The target is an endonuclease, an enzyme that cuts within nucleic acid strands, or possibly one domain of it.

Target sequence: MATKKPKLELEKETRERIASFFRSSGYVVQQEVKNPYGRADIIIKEYLPSGELRVHIVEVKRRNDSNSLKESISQLRHYAMHYGSNTKLYFCTSDKSKLSEESKRIMQANPDILYKVF

The site spans a helix (target R17 to S25), strands (including I44, E46, V58 and Y90), and loop residues such as Y27, P49 and F118. The binder is a 121-residue nanobody, numbered sequentially like the target.

Starting nanobody: QVQLQESGGGLVQAGGSLRLSCAASGRTISNYSMGWYRQAPGKERELVATIHPFDLTKYADSVRGRFTIARDNAKNTVYLQMNSLNPEDTAVYYCNAKRSREWGEEGEEYWGQGTQVTVSS

Predicted starting complex, target first:
């Protein structure tokens, strides 16, 4: 049986959909930002009722294969070194394919990094 | 397609607490913006709290610091913890689920039937 893969949107398109949604919802959103330790595709800033800042660091990849996951995890962890506690880390993709067994193990080993499909 | 069922309302004394639950069925709510709205007699329905994808939250000024919205994806349920209640919080509370086109192919919005919260002095 032949399996047709749907055409995946470009990383840029997925990044823009995420950024546009949160920006239109009133959050401070930065894209393609660098710090001394790395680069992030998207940063979303959330002010908690206490007034405390929570930073959401998002990496966007077109594919959800193991290489994309490993690259993203490295980028997330390096960028996050600039921040102390109270950050949240996300791998985001428009790839709806089921994760391979290797990719599942990678995500299980990194439970603080949230996997999201958009 | 998504059905929302609120629970947890009731009568409580001023200064007390209540926890509202909104159980969702039909679809998982992880990529929905979930919200609580309330409507007091003679007033228009107003937003109380929202929780967006990535669990980012927003609150109406009147409840900030007293109410907390939270999502439990494993139970497909959203909660509203209401502390330091006062009579002005008396209203029917409604759960709402939205998914805009940025998160999917079509916009979607669903409402629950509401649960009464009454705060006596």
């Amino acid at each position: 049986m032949a399996t047709k893969k749907p055409k995946l949107e470009l990383e840029k398109e997925t990044r823009e959909r995420i950024a546009s949604f949160f920006r239109s919802s009133g959050y401070v959103v930065q894209q393609e930002v660098k710090n001394p330790y790395g680069r992030a595709d998207i940063i979303i800033k959330e002010y908690l009722p206490s007034g405390e800042l929570r930073v959401h660091i998002v990496e966007v990849k077109r594919r959800n294969d193991s290489n994309s996951l490993k690259e993203s995890i490295s980028q997330l962890r390096h960028y996050a070194m600039h921040y102390g506690s109270n950050t949240k880390l996300y791998f985001c993709t428009s790839d709806k394919s089921k994760l391979s067994e290797e990719s599942k193990r990678i995500m299980q080993a990194n439970p603080d990094i949230l996997y999201k499909v958009f | 397609q998504v059905q929302l069922q609120e629970s947890g309302g009731g009568l409580v004394q001023a200064g007390g607490s209540l926890r509202l639950s909104c159980a969702a069925s039909g679809r998982t709510i992880s990529n929905y913006s979930m919200g609580w709205y309330r409507q007091a007699p003679g007033k228009e329905r107003e937003l109380v709290a929202t929780i967006h994808p990535f669990d980012l939250t927003k609150y109406a000024d009147s409840v900030r610091g007293r109410f907390t919205i939270a999502r439990d994806n494993a139970k497909n349920t959203v909660y509203l913890q209401m502390n330091s209640l006062n009579p002005e919080d008396t209203a029917v509370y409604y759960c709402n689920a939205k998914r805009s086109r940025e998160w999917g192919e079509e916009g979607e919005e669903y409402w629950g039937q509401g649960t009464q919260v009454t705060v006596s002095s």

Every structure and binding outcome here is computed rather than measured. Each design makes replacements in the baseline, the best nanobody so far.

## Design 1

Binder P53 and Y59, both in the CDR2 loop, rest against target F21 and P49 respectively. How does P53L+Y59F affect the favourability of binding?

Prediction: It goes down. No reliable bound pose emerges, so the loss cannot be traced to either replacement.

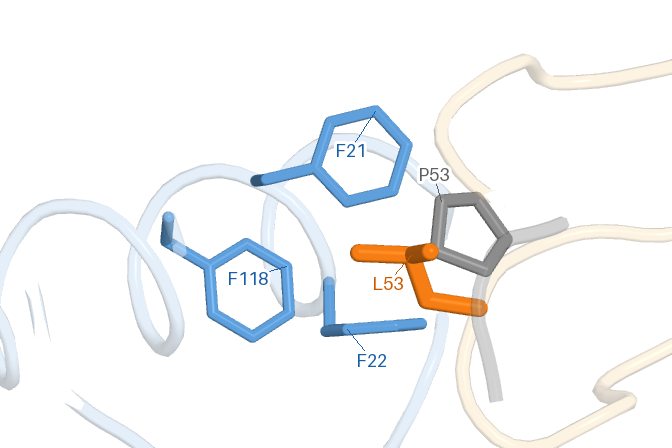
P53L overlaid on the baseline pose near target F21, F22 and F118, with the old side chain gray, the new orange and the target blue. Each close-up shows one of several predicted models, with close polar atoms joined by dashes; the text follows the consensus of the predictions, so the two can differ.

## Design 2

Binder F54 in CDR2 sits among target F22, I44, V58, Y90, C92, K116 and F118, its backbone hydrogen-bonding to Y90. Should we expect F54W to boost binding?

Prediction: Yes, a large boost. Tryptophan gives up that bond but keeps every neighbour and reaches target I18, while binder H52 gains a hydrogen bond to target Y27. The larger ring probably fills this mostly hydrophobic pocket better. F54W enters the baseline.

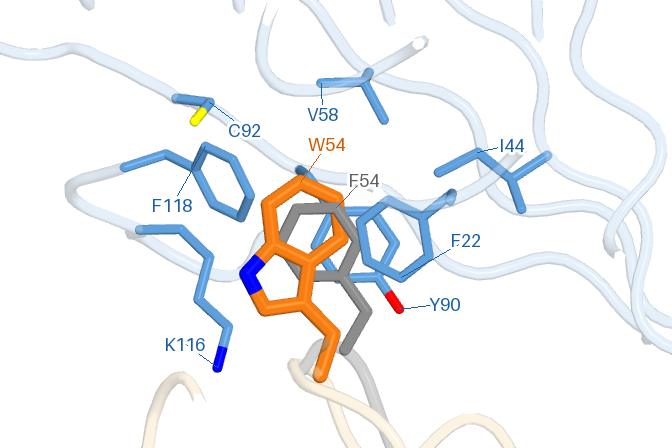
F54W among target F22, V58, Y90 and F118.

## Design 3

In CDR2, H52 touches target S25 and hydrogen-bonds to Y27, while binder P53 meets target F21. Would H52R+P53T help or hurt the interaction?

Prediction: Hurt, badly. The model finds no convincing pose. A long, charged arginine may fit poorly here, or the loop may miss proline's rigidity.

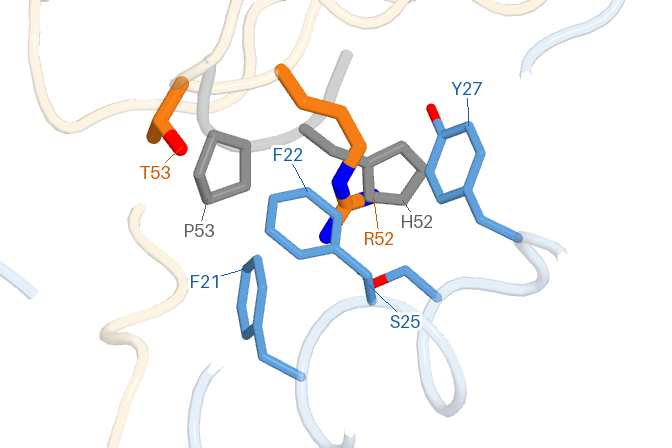
H52R+P53T near target F21, S25 and Y27.

## Design 4

Binder E102 in CDR3 only grazes target R17 and F118. Is E102D predicted to strengthen or weaken binding?

Prediction: Neither; it stays about the same. The shorter aspartate keeps the charge and makes no lasting contact, so little seems at stake. The baseline keeps E102.

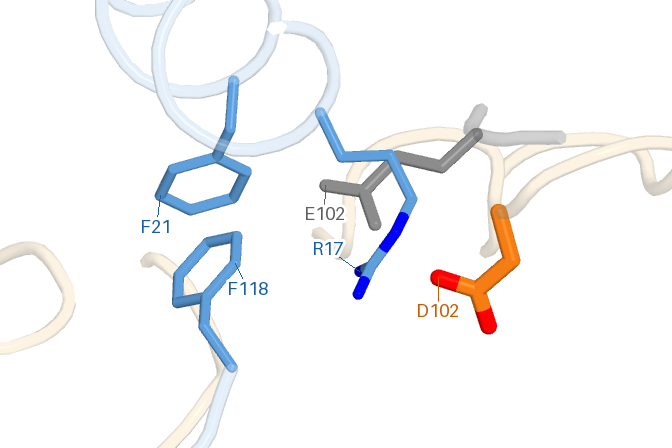
E102D near target R17, F21 and F118.

## Design 5

Binder S33 in CDR1 brushes target F21 and S25, and binder D55 in CDR2 brushes target E46. For binding, is S33H+D55N an upgrade or a downgrade?

Prediction: A major downgrade, with no dependable pose. Such faint contacts do not explain it; histidine may crowd the interface, or aspartate may help shape CDR2.

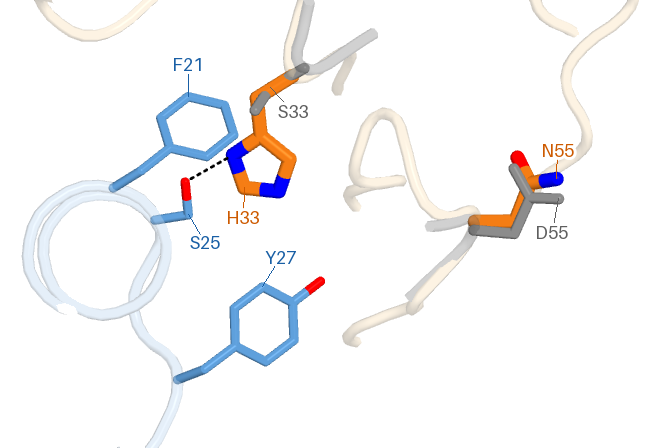
S33H+D55N near target F21, S25 and Y27.

## Design 6

Binder P53 lies against target F21. What does P53Y alone do to the favourability of binding?

Prediction: It falls sharply, and the binding pose becomes uncertain. Tyrosine could in principle stack on phenylalanine, but proline's compact, backbone-restraining ring probably matters more.

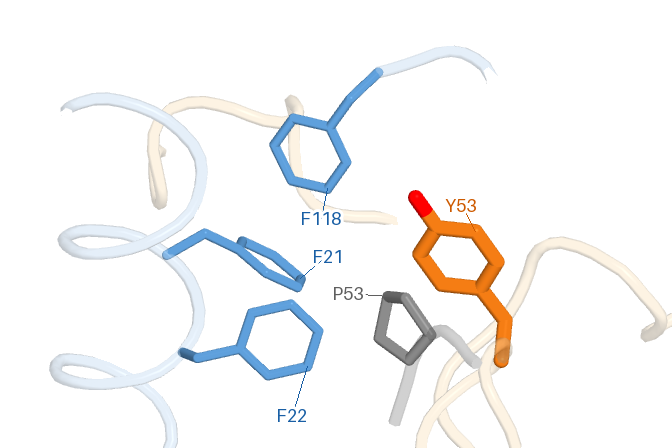
P53Y beside target F21, F22 and F118.

## Design 7

Binder Y59 contacts target P49, and binder E102 skims target R17 and F118. Should we expect Y59H+E102D to boost binding?

Prediction: Yes, a boost is likely. H59 still meets target P49, D102 has no stable partner, and target I44 now touches binder L56 instead of W54. Since E102D alone was neutral, histidine or the pairing seems responsible, perhaps by letting CDR2 settle differently. Both join the baseline.

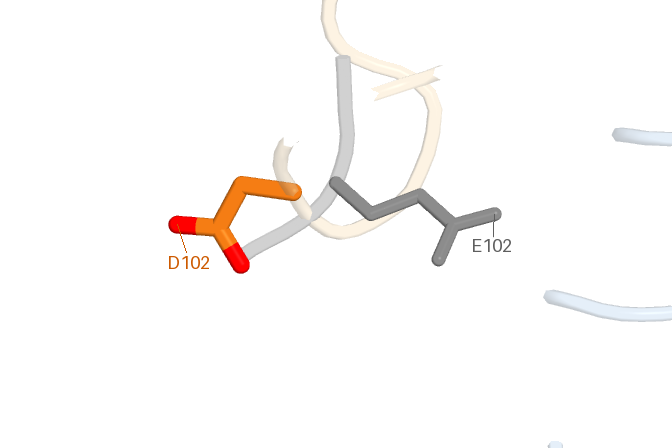
E102D, with the old binder overlaid on the new pose and no target residue near enough to draw.

## Design 8

Binder P53 touches target F21; binder K58 in CDR2 lies along target Y27 and hydrogen-bonds to the G26 backbone. Would P53L+K58S help or hurt?

Prediction: Hurt, considerably. Leucine reaches target F118 as well as F21, but serine loses the G26 bond and scarcely meets Y27. Losing lysine's reach, proline's stiffness or both may outweigh the added packing.

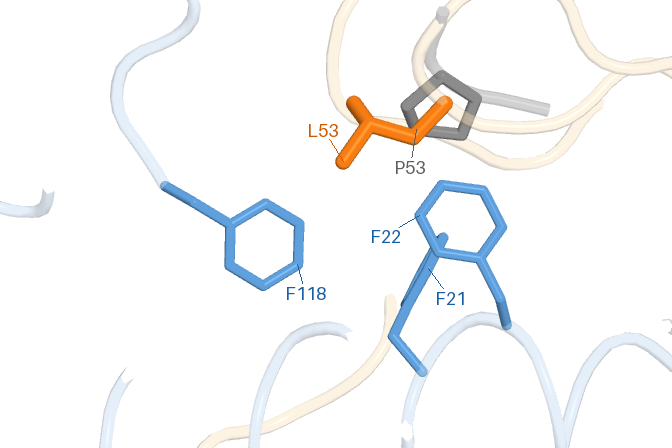
P53L beside target F21, F22 and F118.

## Design 9

Binder L56 in CDR2 nestles among target F22, Y27, I44, E46 and H56, with a backbone hydrogen bond to Y27. Is L56F predicted to strengthen or weaken binding?

Prediction: Weaken it. Phenylalanine keeps those neighbours but not the bond. Hydrogen bonds from binder H52 to target Y27 and binder T57 to target E46 also go, suggesting that the ring shifts the loop without compensation in this design.

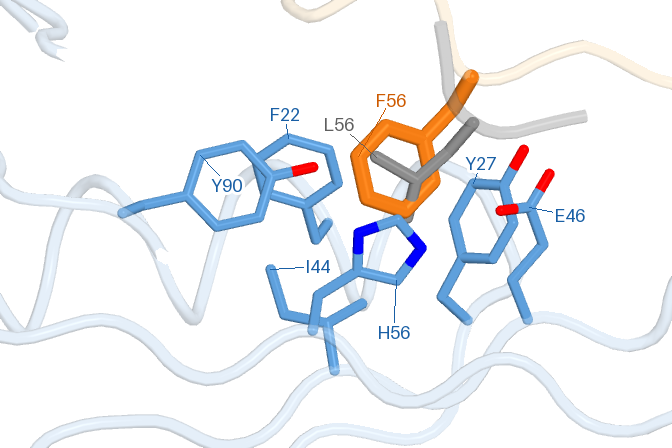
L56F among target F22, Y27, I44, E46 and H56.

## Design 10

Binder L56 occupies the niche by target F22, Y27 and I44, while R99 in CDR3 has no regular target contact. Is L56K+R99E an upgrade or a downgrade for binding?

Prediction: A steep downgrade, without a trustworthy pose. Burying lysine's charge could be costly even with target E46 nearby, though the charge reversal at binder 99 may contribute.

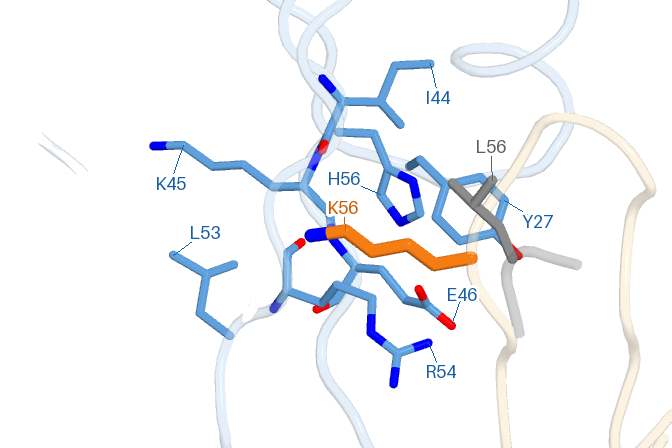
L56K overlaid on the baseline pose near target Y27, I44, E46 and H56.

## Design 11

Binder W54 fills the pocket around target F22, V58 and Y90, and binder H59 touches target P49. How does W54F+H59Y affect the favourability of binding?

Prediction: It drops greatly, and no clear pose results. Both replacements undo earlier changes; the smaller pocket ring is a plausible cause but is not isolated here.

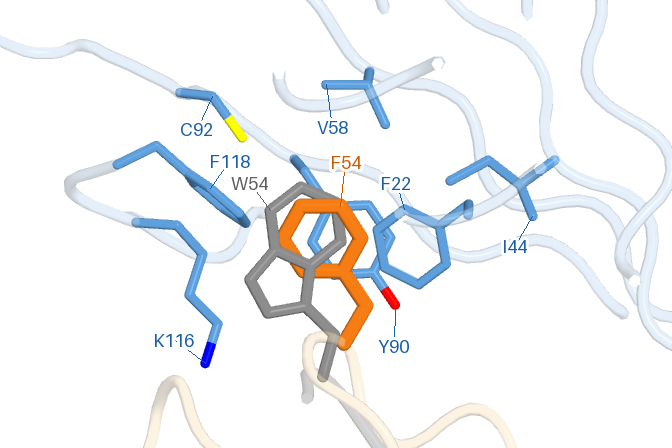
W54F near target F22, V58, Y90 and F118.

## Design 12

Binder W54 contacts target I18, F22, V58, Y90, C92, K116 and F118. Should we expect W54M to boost binding?

Prediction: No, expect a large decline. Methionine retains only target F22, Y90 and F118. Although hydrophobic, its slender chain apparently cannot fill the space of a broad ring.

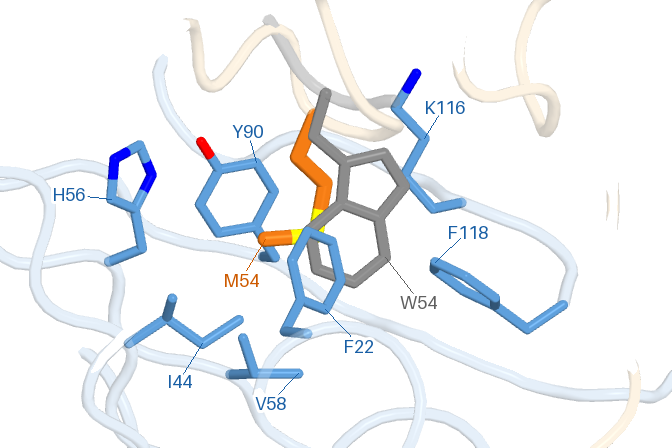
W54M among target F22, Y90 and F118.

## Design 13

Binder H52 touches target S25 and hydrogen-bonds to Y27; binder T57 in CDR2 hydrogen-bonds to target Y27 and E46. Would H52V+T57H help or hurt?

Prediction: Hurt. Valine meets target F22 and Y27, and H57 still bonds to target E46, but both positions lose their hydrogen bonds to Y27. That may account for the decline.

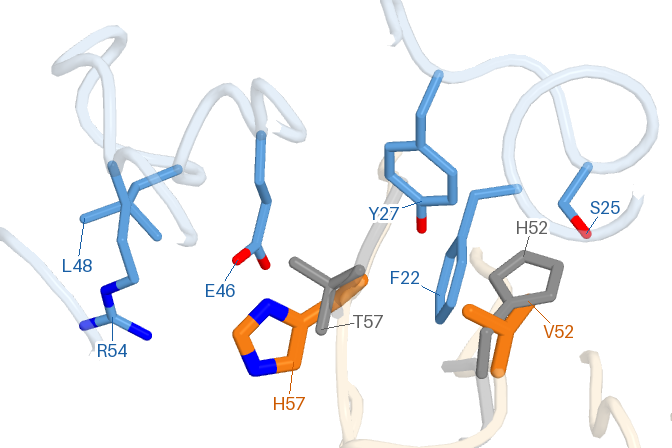
H52V+T57H near target F22, S25, Y27 and E46.

## Design 14

Binder P53 leans on target F21, and W103 in CDR3 on target R17. Is P53W+W103E predicted to strengthen or weaken binding?

Prediction: Weaken it greatly, leaving no credible pose. Glutamate could pair with arginine, but it removes a broad packing surface, and tryptophan at binder 53 may be as awkward as tyrosine was.

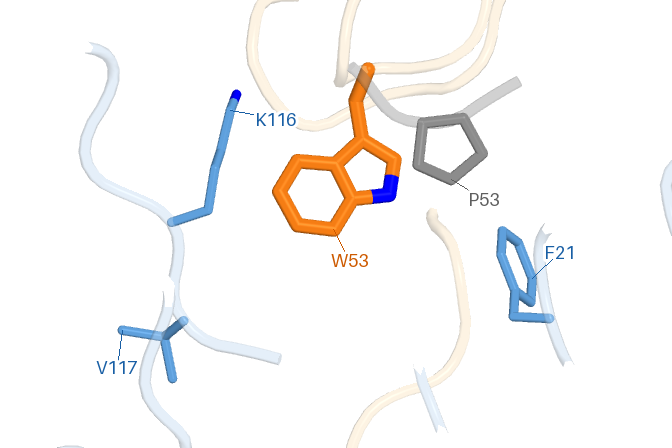
P53W near target F21, K116 and V117.

## Design 15

Binder W54 spans its pocket, touching target I18 and F118 among others. For binding, is W54F alone an upgrade or a downgrade?

Prediction: A large downgrade. Phenylalanine gains target I44 and a backbone bond to Y90 but loses I18 and F118, while binder H52 and L56 lose hydrogen bonds to target Y27. Tryptophan seems both to fill the pocket and to position the loop.

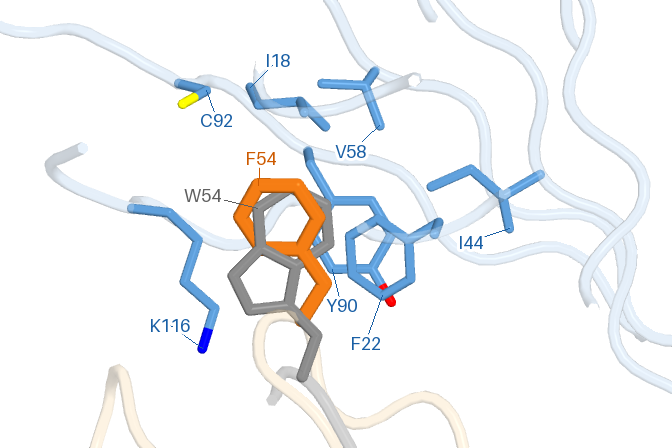
W54F among target F22, I44, V58 and Y90.

## Design 16

Binder L56 sits among target F22, Y27, I44, E46 and H56, while R101 in CDR3 has no persistent partner. How does L56F+R101E affect the favourability of binding?

Prediction: It goes up. F56 keeps those neighbours, though CDR2 loses hydrogen bonds to target Y27 and E46. E101 makes no lasting contact, yet binder D102 now hydrogen-bonds to target R17 and S20. L56F alone was unfavourable, so the gain needs R101E, which perhaps eases repulsion from target R17. Both enter the baseline.

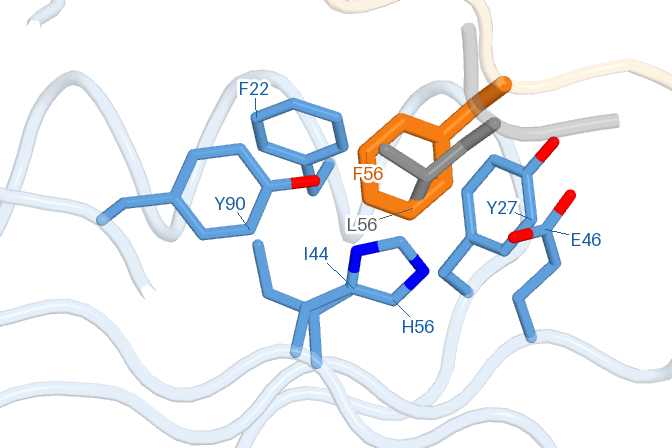
L56F among target F22, Y27, I44, E46 and H56.

## Design 17

Binder P53 touches target F21, and binder W54 sits among target F22, V58 and Y90. Should we expect P53D+W54F to boost binding?

Prediction: No, expect a severe decline, with no well-defined pose. Charge beside an aromatic patch and a smaller pocket ring could each be costly.

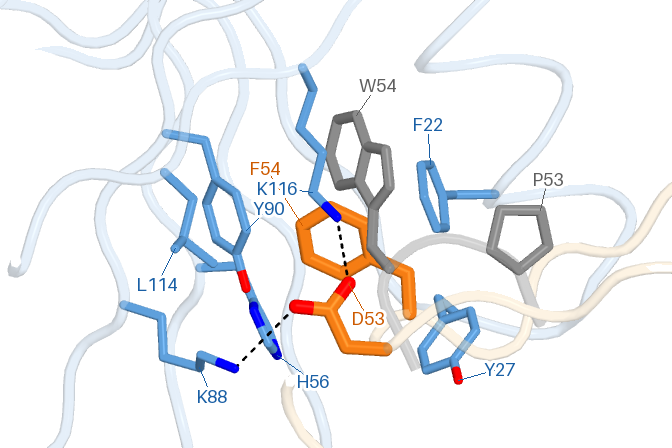
P53D+W54F near target F22, Y27, Y90 and K116.

## Design 18

Binder P53 contacts target F21, and binder F56 lies by target F22, Y27 and I44. Would P53I+F56L help or hurt?

Prediction: Hurt, substantially. Isoleucine adds target F22 and F118, and leucine regains its backbone bond to target Y27, but binder D102 loses its bonds to target R17 and S20. Better local contacts may come at CDR3's expense.

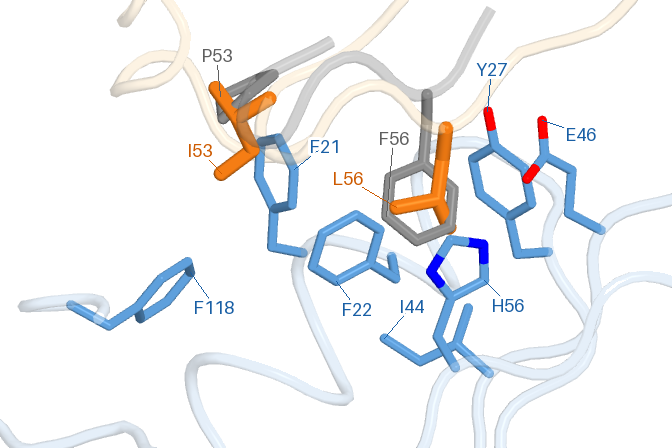
P53I+F56L near target F21, F22, Y27 and F118.

## Design 19

Binder F56 touches target F22, Y27, I44, E46 and H56, while G104 in CDR3 grazes target R17. Is F56M+G104D predicted to strengthen or weaken binding?

Prediction: Weaken it markedly. Methionine keeps those neighbours and adds a backbone bond to Y27, but D104 finds no stable partner. Binder H52 and S100 leave target F21, and binder D102 loses its bond to target R17. Losing either the ring or glycine's flexibility may unsettle CDR3.

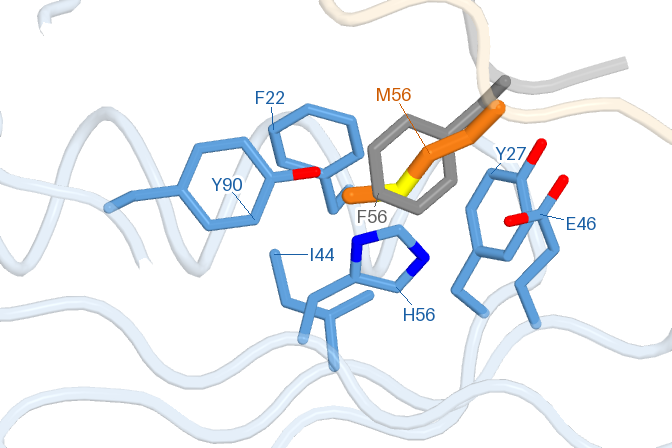
F56M among target F22, Y27, I44, E46 and H56.

## The resulting nanobody

Design 16, carrying F54W+L56F+Y59H+R101E+E102D, is the overall best, with a confidently modelled interface and far better predicted binding than the start.

Final sequence: QVQLQESGGGLVQAGGSLRLSCAASGRTISNYSMGWYRQAPGKERELVATIHPWDFTKHADSVRGRFTIARDNAKNTVYLQMNSLNPEDTAVYYCNAKRSEDWGEEGEEYWGQGTQVTVSS

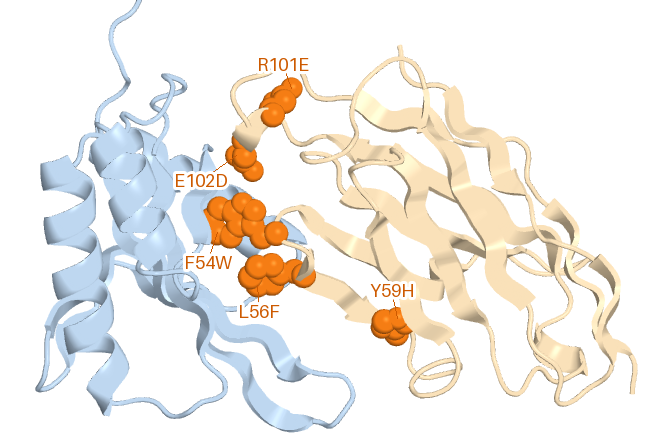
The final complex, with the target pale blue, the binder pale orange and side chains that differ from the start as orange spheres.

The predictions favor an interface carried by CDR2. Binder 54 needs a large aromatic, tryptophan, for the pocket of target F22, V58, Y90, C92, K116 and F118; phenylalanine and methionine fall well short. Binder 53 favors proline against target F21: every design replacing it fares worse, though only P53Y tests this alone. Binder 56 suits a hydrophobic residue beside target F22, Y27 and I44, with phenylalanine preferred only alongside E101. Histidine at 59 helps in the company of D102.

Around this core, the models favor keeping binder H52 against target F21, S25 and Y27, and binder K58 bonded to the target backbone at S25 and G26. Framework R64 meets target P49. In CDR3, an acidic E101 and D102 suit the helix bearing target R17 and S20, while binder W103 covers target F21 and F118. Avoid shrinking 54, replacing the proline or, more tentatively, putting charge at 53 or 56.